User: The target is an amidase domain-containing protein from Candidatus Faecousia sp.

Target sequence: MDFSRERAQAYAHRWAFGRNPEYLAFDRLGGDCTSFVSQCLLAGGAPEDPTPLWGWYYRSGNDKAPAWSGVEPFWRFFTRSDRKDGLRGVECGPEDLQPGDVIQLSFDGRRYAHCLLVVGTGRQILVCAHDEDSDFRPLSTYERQKTRFLHWMLPSSSALPSASGE

Starting minibinder: SEDDATVEAFAGMSPEEKAAKLERYEEQIAERSTEPLSALPPEERREVRRLRRLAFAVFLLLHAGSSPESQREAREEAREALREAEQ

The predicted pose of the binder on its target:
Amino acid sequence: MDFSRERAQAYAHRWAFGRNPEYLAFDRLGGDCTSFVSQCLLAGGAPEDPTPLWGWYYRSGNDKAPAWSGVEPFWRFFTRSDRKDGLRGVECGPEDLQPGDVIQLSFDGRRYAHCLLVVGTGRQILVCAHDEDSDFRPLSTYERQKTRFLHWMLPSSSALPSASGE
Amino acid sequence: SEDDATVEAFAGMSPEEKAAKLERYEEQIAERSTEPLSALPPEERREVRRLRRLAFAVFLLLHAGSSPESQREAREEAREALREAEQ
């Protein structure tokens, strides 16, 4: 699997203030935030999982996985420990975020209700999101009770010759 | 055009200069984004969107592949990004 953080970011910037007509806009159907992030990940090369109910895919507005457009199903799909293929993530601290990673917010402290794509991690964490449409927006501008951070586990084979460093 | 000149100026920067330029645009956007974009006055929203388009254009050029085809594509995309004055 060859996920590109840069392609995911490019999609996010291009569509942050628009709606890609290839996808149903969920703005009036419960919110578009998770579908937008899913589109970013697909553009980055994350493979779909067509498993009904429990996968992650989009065929049409009436034929998509819950994980494609739902905040909690998205988190559960991408953090499942029993998946061996495709894009997988782990919860992390904010210091471990990289562009192309994901943030979810809880406004009431009980349910996660918003999904954001990370596009910057320099002086501040910057995100793109739908509902409210945002591009290069500082995470610090969100009023939220809880935040969770999802870091993509990418192949690091080139980096590990490492242990020989004695 | 002014957009064309901007794209060529970005394209002429070294990778290090592009990265620094992007960081400066990100800083400017962050400075102006003390509230959600929808809560900003219309004039300020337009300025943030302008800075965003500049940041995106330089991002595209920074991450373009080295081949002549990739460079041409990135310039074209950057021009399009600057021309998208979405009202």

All structures and binding outcomes here are computed predictions, not measurements.

The binder's Phe56, in helix 3, rests against the target's Ala10, His13 and Arg14. Following Phe56→Tyr, how does binding compare with that of the starting template?

Reply: It is predicted to be far worse, so the template stays. Of those target residues, Tyr56 keeps only His13. Tyrosine adds just a hydroxyl, which suggests that a longer ring with a polar tip fits poorly against this target helix.

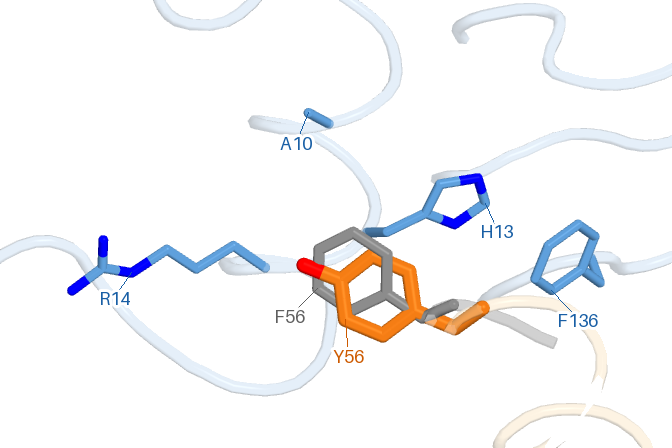
Phe56→Tyr near the target's Ala10, His13 and Arg14, with the old side chain gray, the new one orange and target residues blue. These views use one predicted model apiece and draw its polar contacts as dashes; only those that persist from model to model count as bonds in the text.

User: In the binder, Glu26 of helix 2 touches the target's Leu126 and Phe136, loop residue Ser33 touches the target's Pro138, and Arg49 of helix 3 has no steady partner. Would Glu26→Asp/Ser33→Leu/Arg49→Leu be preferred over the template?

Reply: No, the template is predicted to bind far better. The mutant cannot be placed reliably on the target, so its contacts are unknown. A shorter Asp26 might lose the reach to the hydrophobic patch, but any of the three replacements could be responsible.

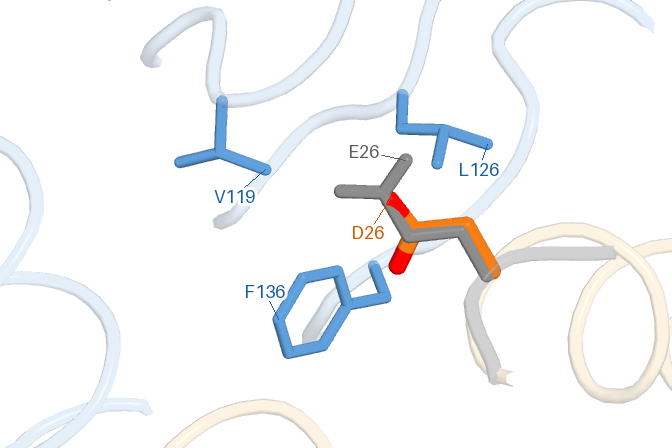
Glu26→Asp near the target's Leu126 and Phe136, with the mutant laid onto the template's pose.

User: The binder's Arg52, in helix 3, lies against the target's Phe17, Asp135 and Phe136, with a salt bridge to that aspartate and a hydrogen bond to the target's His13 backbone. Weaker or stronger with Arg52→Tyr?

Reply: Neither, by prediction, and Arg52 stays. Tyr52 retains only the packing with the target's Phe17 and Asp135. Elsewhere, the binder's Phe59 gains the target's His13, while the binder's Ser38 loses its hydrogen bond to the target's Glu132. Aromatic packing may offset the lost polar interactions.

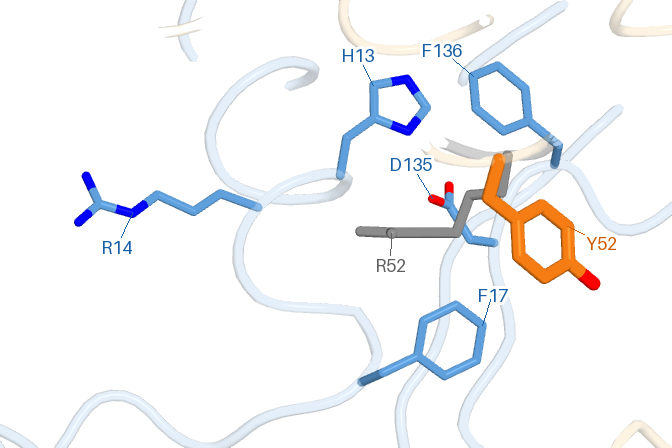
Arg52→Tyr among the target's His13, Phe17, Asp135 and Phe136.

User: The binder's Ala55, in helix 3, sits against the target's Phe136. Does the Ala55→Ile mutant bind less or more avidly than the template?

Reply: Far less avidly, the prediction says, and no dependable bound arrangement emerges. Alanine's methyl group probably lets the helix lie close to the target's ring, leaving too little room for a branched isoleucine. Ala55 is kept.

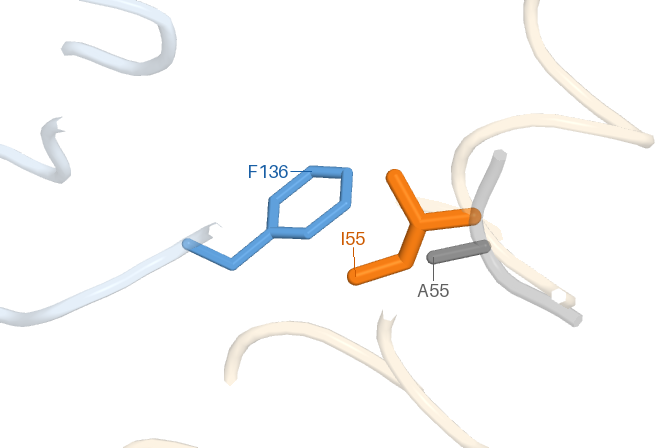
Ala55→Ile beside the target's Phe136, with the mutant laid onto the template's pose.

User: In the binder's helix 2, Arg24 has no steady contact and Glu27 only grazes the target's Arg123. The binder's loop residue Glu84 just brushes the target's Arg14. How does Arg24→Glu/Glu27→Asp/Glu84→Trp compare with the template?

Reply: It is predicted to bind better and becomes the template. Asp27 now settles against the target's Arg123, and the binder's Ala30 picks up the target's Gln124. Neither Glu24 nor Trp84 holds a steady contact here. A more acidic helix 2 may suit the positively charged arginine on that target loop, though no single replacement can be credited.

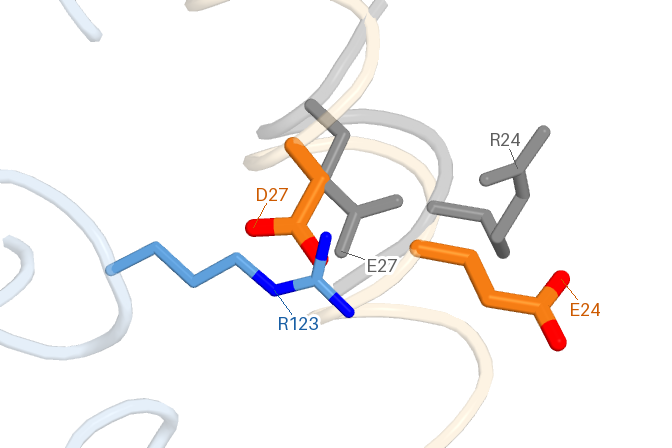
Glu27→Asp and Arg24→Glu with the target's Arg123.

User: In this template, Phe56 touches the target's His13 and Arg14. Would Phe56→Ala be preferred for engaging the target?

Reply: No, neither is predicted to bind better, so Phe56 stays. Ala56 keeps the target's His13, and the binder shifts. Its Ala30 backbone gains a hydrogen bond to the target's Gln124, its Glu31 a salt bridge to the target's Arg123, and its Phe59 a contact with the target's His13. Meanwhile its Pro36, Ser38 and Arg52 lose their links to the target's Arg137, Glu132 and Phe17, respectively. The ring seems dispensable, perhaps because the shifted binder finds compensating contacts.

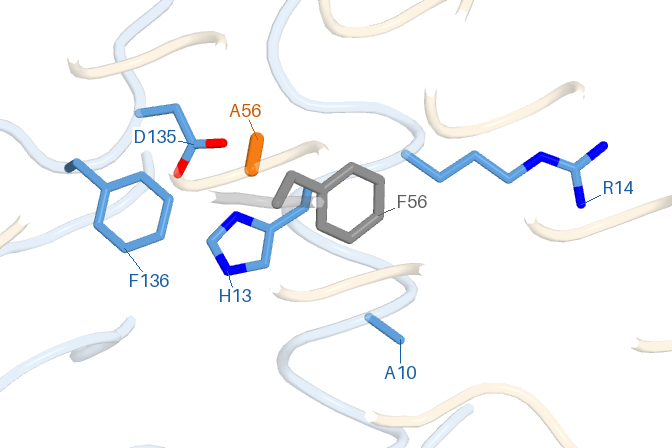
Phe56→Ala near the target's Ala10, His13 and Arg14.

User: The binder's Leu22, in helix 2, and Thr34, in a loop, make only glancing contact with the target's Phe136 and Thr141, respectively. Its Leu62, in helix 3, has no steady partner. Weaker or stronger with Leu22→Ile/Thr34→Lys/Leu62→Gln?

Reply: Much weaker in the prediction, so the template stands. With no reliable placement for the mutant, contacts cannot explain the loss. Replacing two helical leucines might disturb the binder's own packing, but that is conjecture.

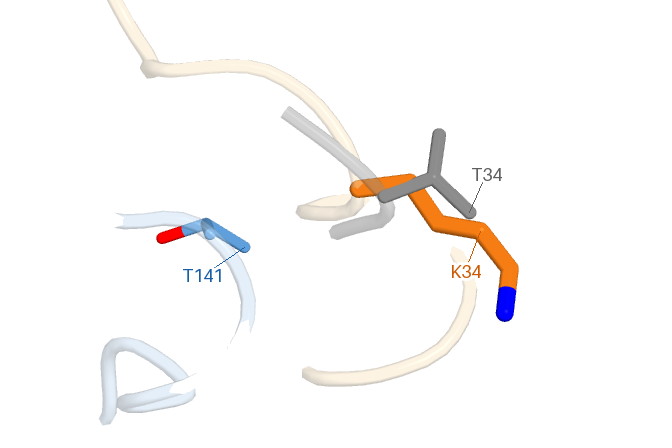
Thr34→Lys beside the target's Thr141.

User: The template's Arg52 currently lies against the target's Phe17, Asp135 and Phe136. Does Arg52→Lys bind less or more avidly?

Reply: About equally avidly, as modelled, and Arg52 is retained. Lys52 hydrogen-bonds to the backbone of the target's Asp135 and touches its Phe136. The binder shifts, parting its Pro36 from the target's Arg137 and breaking the hydrogen bond from its Ser38 to the target's Glu132. The charge is preserved, and the new bond may balance those losses.

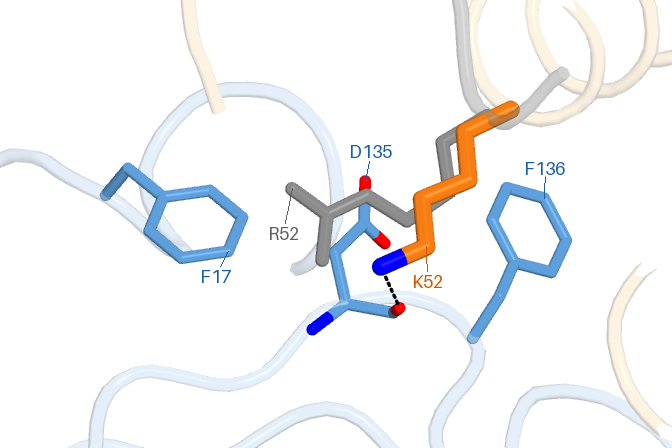
Arg52→Lys near the target's Phe17, Asp135 and Phe136.

User: The binder's Phe56 still meets the target's His13 and Arg14. Following Phe56→Tyr on the present template, how does binding compare?

Reply: It is predicted to be worse, and the mutant is dropped. Tyr56 hydrogen-bonds to the backbone of the target's Ala10 and keeps its His13, but loses its Arg14. Since alanine is tolerated here and tyrosine loses on both templates, the likely cost is accommodating the hydroxyl, even when it finds a partner.

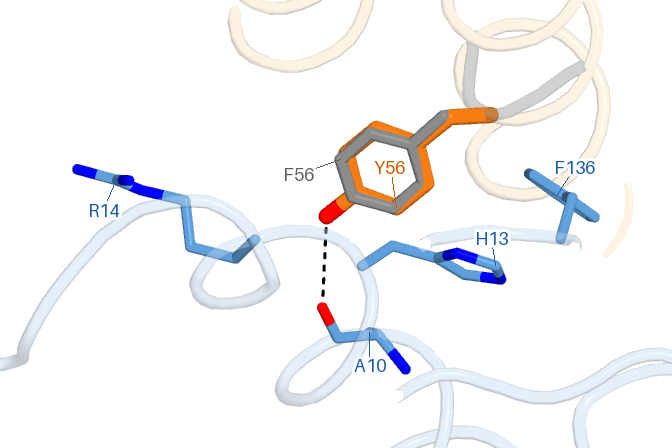
Phe56→Tyr beside the target's Ala10, His13 and Arg14.

User: The binder's Leu62 makes no lasting contact with the target. Would Leu62→Phe be preferred over the template?

Reply: No, the template is expected to bind better. Phe62 finds no steady partner either, and the binder's Phe59 loses touch with the target's Glu6. The larger ring may nudge this neighbor, one helical turn away, while contributing nothing itself.

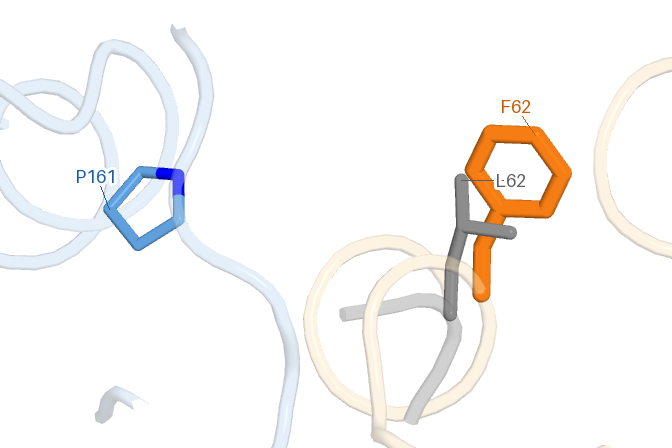
Leu62→Phe with the target's Pro161.

User: The binder's His63, in helix 3, leans on the target's Glu6. Weaker or stronger with His63→Thr?

Reply: Neither, as computed, so His63 remains. Thr63 touches the same glutamate, suggesting that this contact does not depend on the imidazole ring and that a smaller polar side chain serves as well.

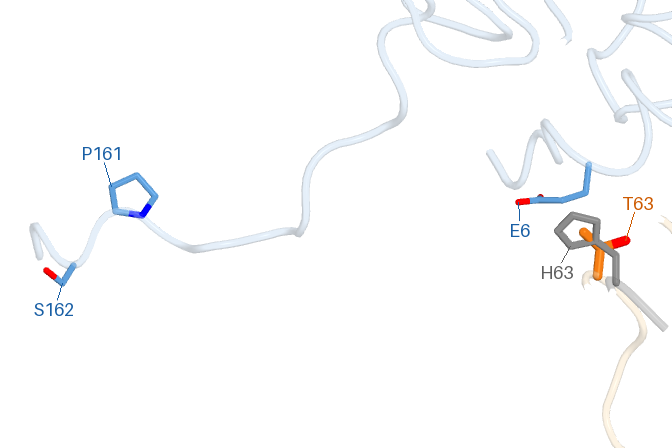
His63→Thr near the target's Glu6, Pro161 and Ser162.

User: The template's loop residues Ser66 and Trp84, and its Pro68 in helix 4, all lack steady target contacts. Does Ser66→Asp/Pro68→Ala/Trp84→Glu bind less or more avidly?

Reply: Predicted binding is about equal, and the template is unchanged. Asp66 and Ala68 remain without steady partners, while Glu84 forms a salt bridge with the target's Arg14. Such a pair may gain little if it is exposed, because water already solvates both charges well, although the other replacements could mask an effect.

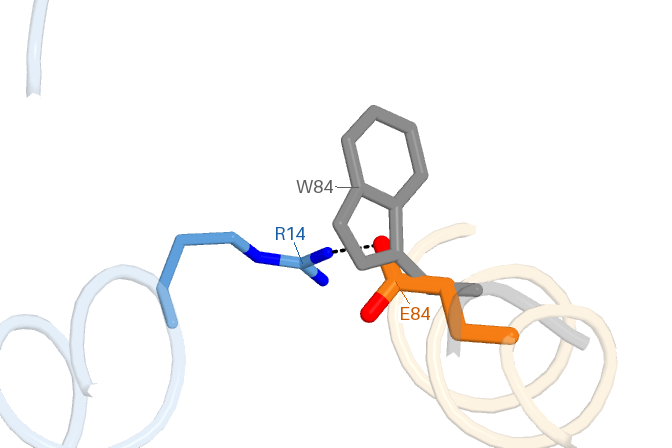
Trp84→Glu beside the target's Arg14.

User: The binder's loop residue Ser33 touches the target's Pro138. Following Ser33→Met, how does the mutant compare with the template?

Reply: It is predicted to bind better and is carried forward as the template. Met33 lies against both Arg137 and Pro138 of the target. Its long, flexible, nonpolar side chain probably covers the proline ring and the arginine's hydrocarbon stem in a way that a short, polar serine cannot.

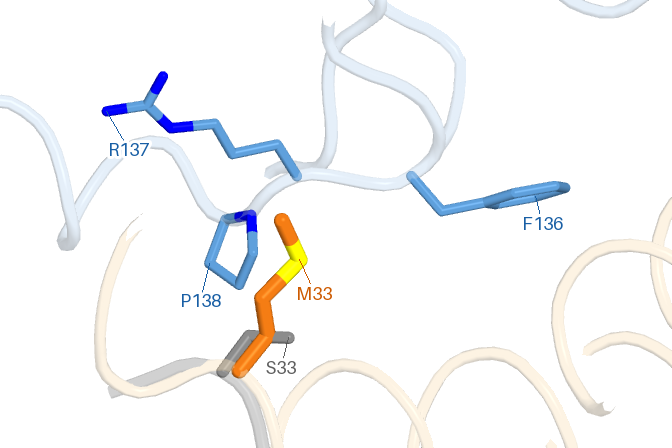
Ser33→Met near the target's Phe136, Arg137 and Pro138.

User: The binder's Glu26 meets the target's Leu126 and Phe136, and the binder's loop residue Pro36 meets the target's Arg137. Phe59, in the binder's helix 3, spans the target's Glu6, Gln9 and Ala10. Would Glu26→Asp/Pro36→Leu/Phe59→Gly be preferred?

Reply: No, the template is predicted to bind far better, and the mutant has no trustworthy docked position. Glycine removes a broad packing surface and tends to destabilize helices, while losing proline may loosen the loop. Asp26 also appears in an earlier mutant that fares badly, but it is not tested alone, so the blame cannot be assigned.

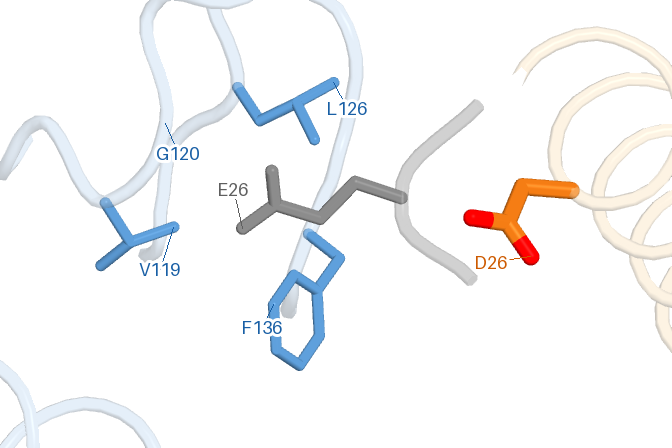
Glu26→Asp near the target's Val119, Leu126 and Phe136, with the mutant laid onto the template's pose.

User: Take the binder's Pro36 alone, resting on the target's Arg137. Weaker or stronger with Pro36→Glu?

Reply: Neither, according to the prediction, so Pro36 stays. Glu36 forms a salt bridge with the target's Arg137 and also touches its Glu132. The attraction may be cancelled by that nearby negative charge or by the loss of proline's rigidity.

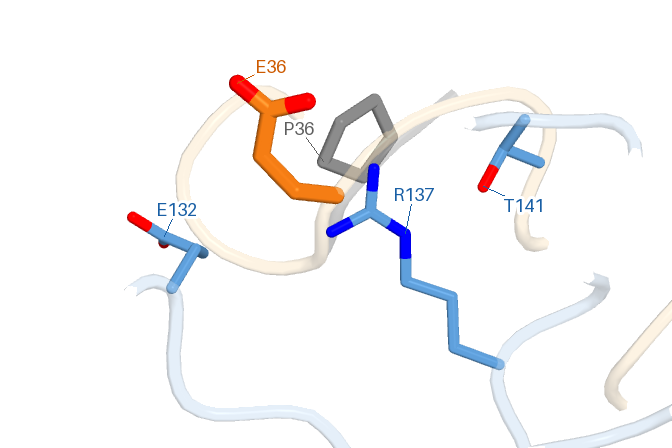
Pro36→Glu near the target's Glu132, Arg137 and Thr141.

User: In the current template, Arg52 touches the target's Phe17, Asp135 and Phe136, with a salt bridge to the aspartate and a hydrogen bond to the target's His13 backbone. Does Arg52→Gln bind less or more avidly?

Reply: More avidly, by prediction, and this mutant becomes the template. Gln52 hydrogen-bonds to the backbone of the target's Asp135 and nestles against that residue and the adjacent Phe136. The binder's Leu22 and Arg49 also gain contacts, with the target's Phe136 and Phe17 respectively. Lysine reaches the same backbone without a benefit, so that bond alone is unlikely to be the reason. A compact, neutral amide may let the surrounding residues seat more closely than arginine, lysine or tyrosine does.

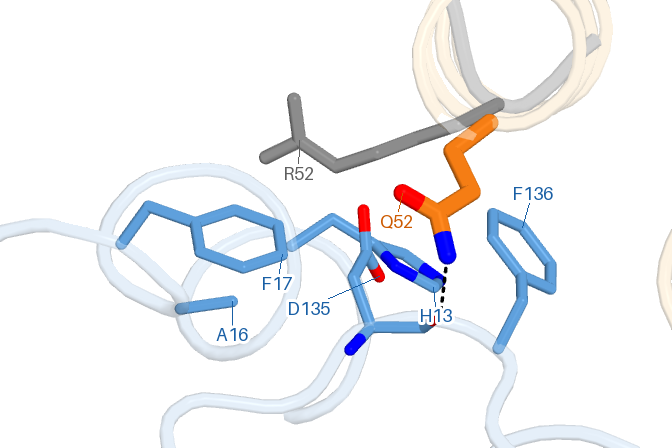
Arg52→Gln among the target's His13, Phe17, Asp135 and Phe136.

User: The binder's Ala55 sits against the target's Phe136. Among the binder's loop residues, Glu35 skims the target's Thr141 and Gln87 has no steady contact. How does Glu35→Val/Ala55→Leu/Gln87→Met compare with the template?

Reply: It is predicted to bind far worse and is set aside. Val35 still only skims the target's Thr141, and Met87 reaches the target's Phe17. Leu55 touches the target's Phe136, but the binder's Leu22 and Glu26 both lose that ring. Leucine may crowd them away, which would agree with the isoleucine result at position 55, though this mutant does not isolate the cause.

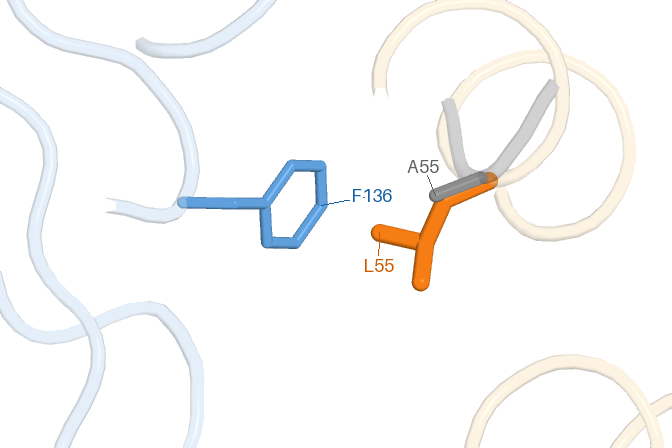
Ala55→Leu beside the target's Phe136.

User: Which design ranks best overall?

Reply: The template carrying Arg24→Glu/Glu27→Asp/Ser33→Met/Arg52→Gln/Glu84→Trp. It is predicted to bind far better than the starting design, and its interface is modelled with confidence.

Final sequence: SEDDATVEAFAGMSPEEKAAKLEEYEDQIAERMTEPLSALPPEERREVRRLQRLAFAVFLLLHAGSSPESQREAREEAREALRWAEQ

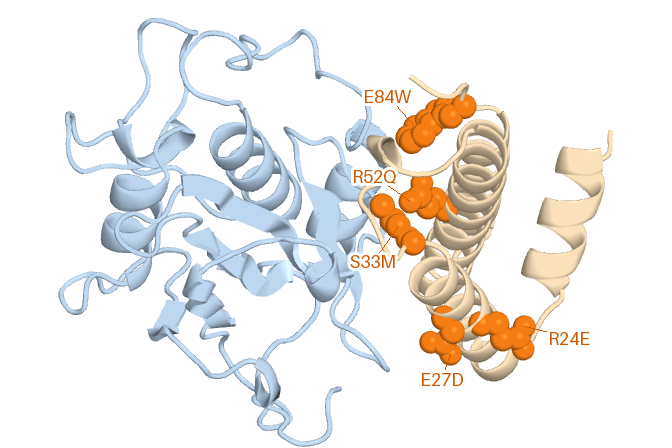
The whole final complex, with the target pale blue, the binder pale orange and side chains that differ from the start as orange spheres.

User: What does this target want from a binder?

Reply: The predictions favor close packing around the target's Phe136, supplied by the binder's Leu22, Glu26, Ile29, Gln52 and Ala55. Position 55 does best kept small, and position 52 with a neutral amide that reaches the target's Asp135 backbone. Nearby, they favor a long nonpolar side chain at binder position 33, covering the target's Arg137 and Pro138. An acidic helix 2 also appears welcome, with Asp27 forming a salt bridge to the target's Arg123 in the final model, though that replacement is tested only in combination.

Along the target helix from Glu6 to Arg14, the best design places Phe56, Phe59, His63 and, in the final model, Trp84. Not all need a ring, since alanine at 56 and threonine at 63 are each tolerated. The binder's Leu37 and Arg49 cover the target's Phe17, and the binder's Ser38 hydrogen-bonds to the target's Glu132.

The predictions disfavor bulk at binder position 55, tyrosine at 56 and phenylalanine at 62. Shortening Glu26 or stripping Phe59 from the binder is suspect, but only on evidence from combined replacements. Added salt bridges from positions 36 and 84 come with no clear gain, so the modelled target seems to reward a snug fit more reliably than extra charge pairs.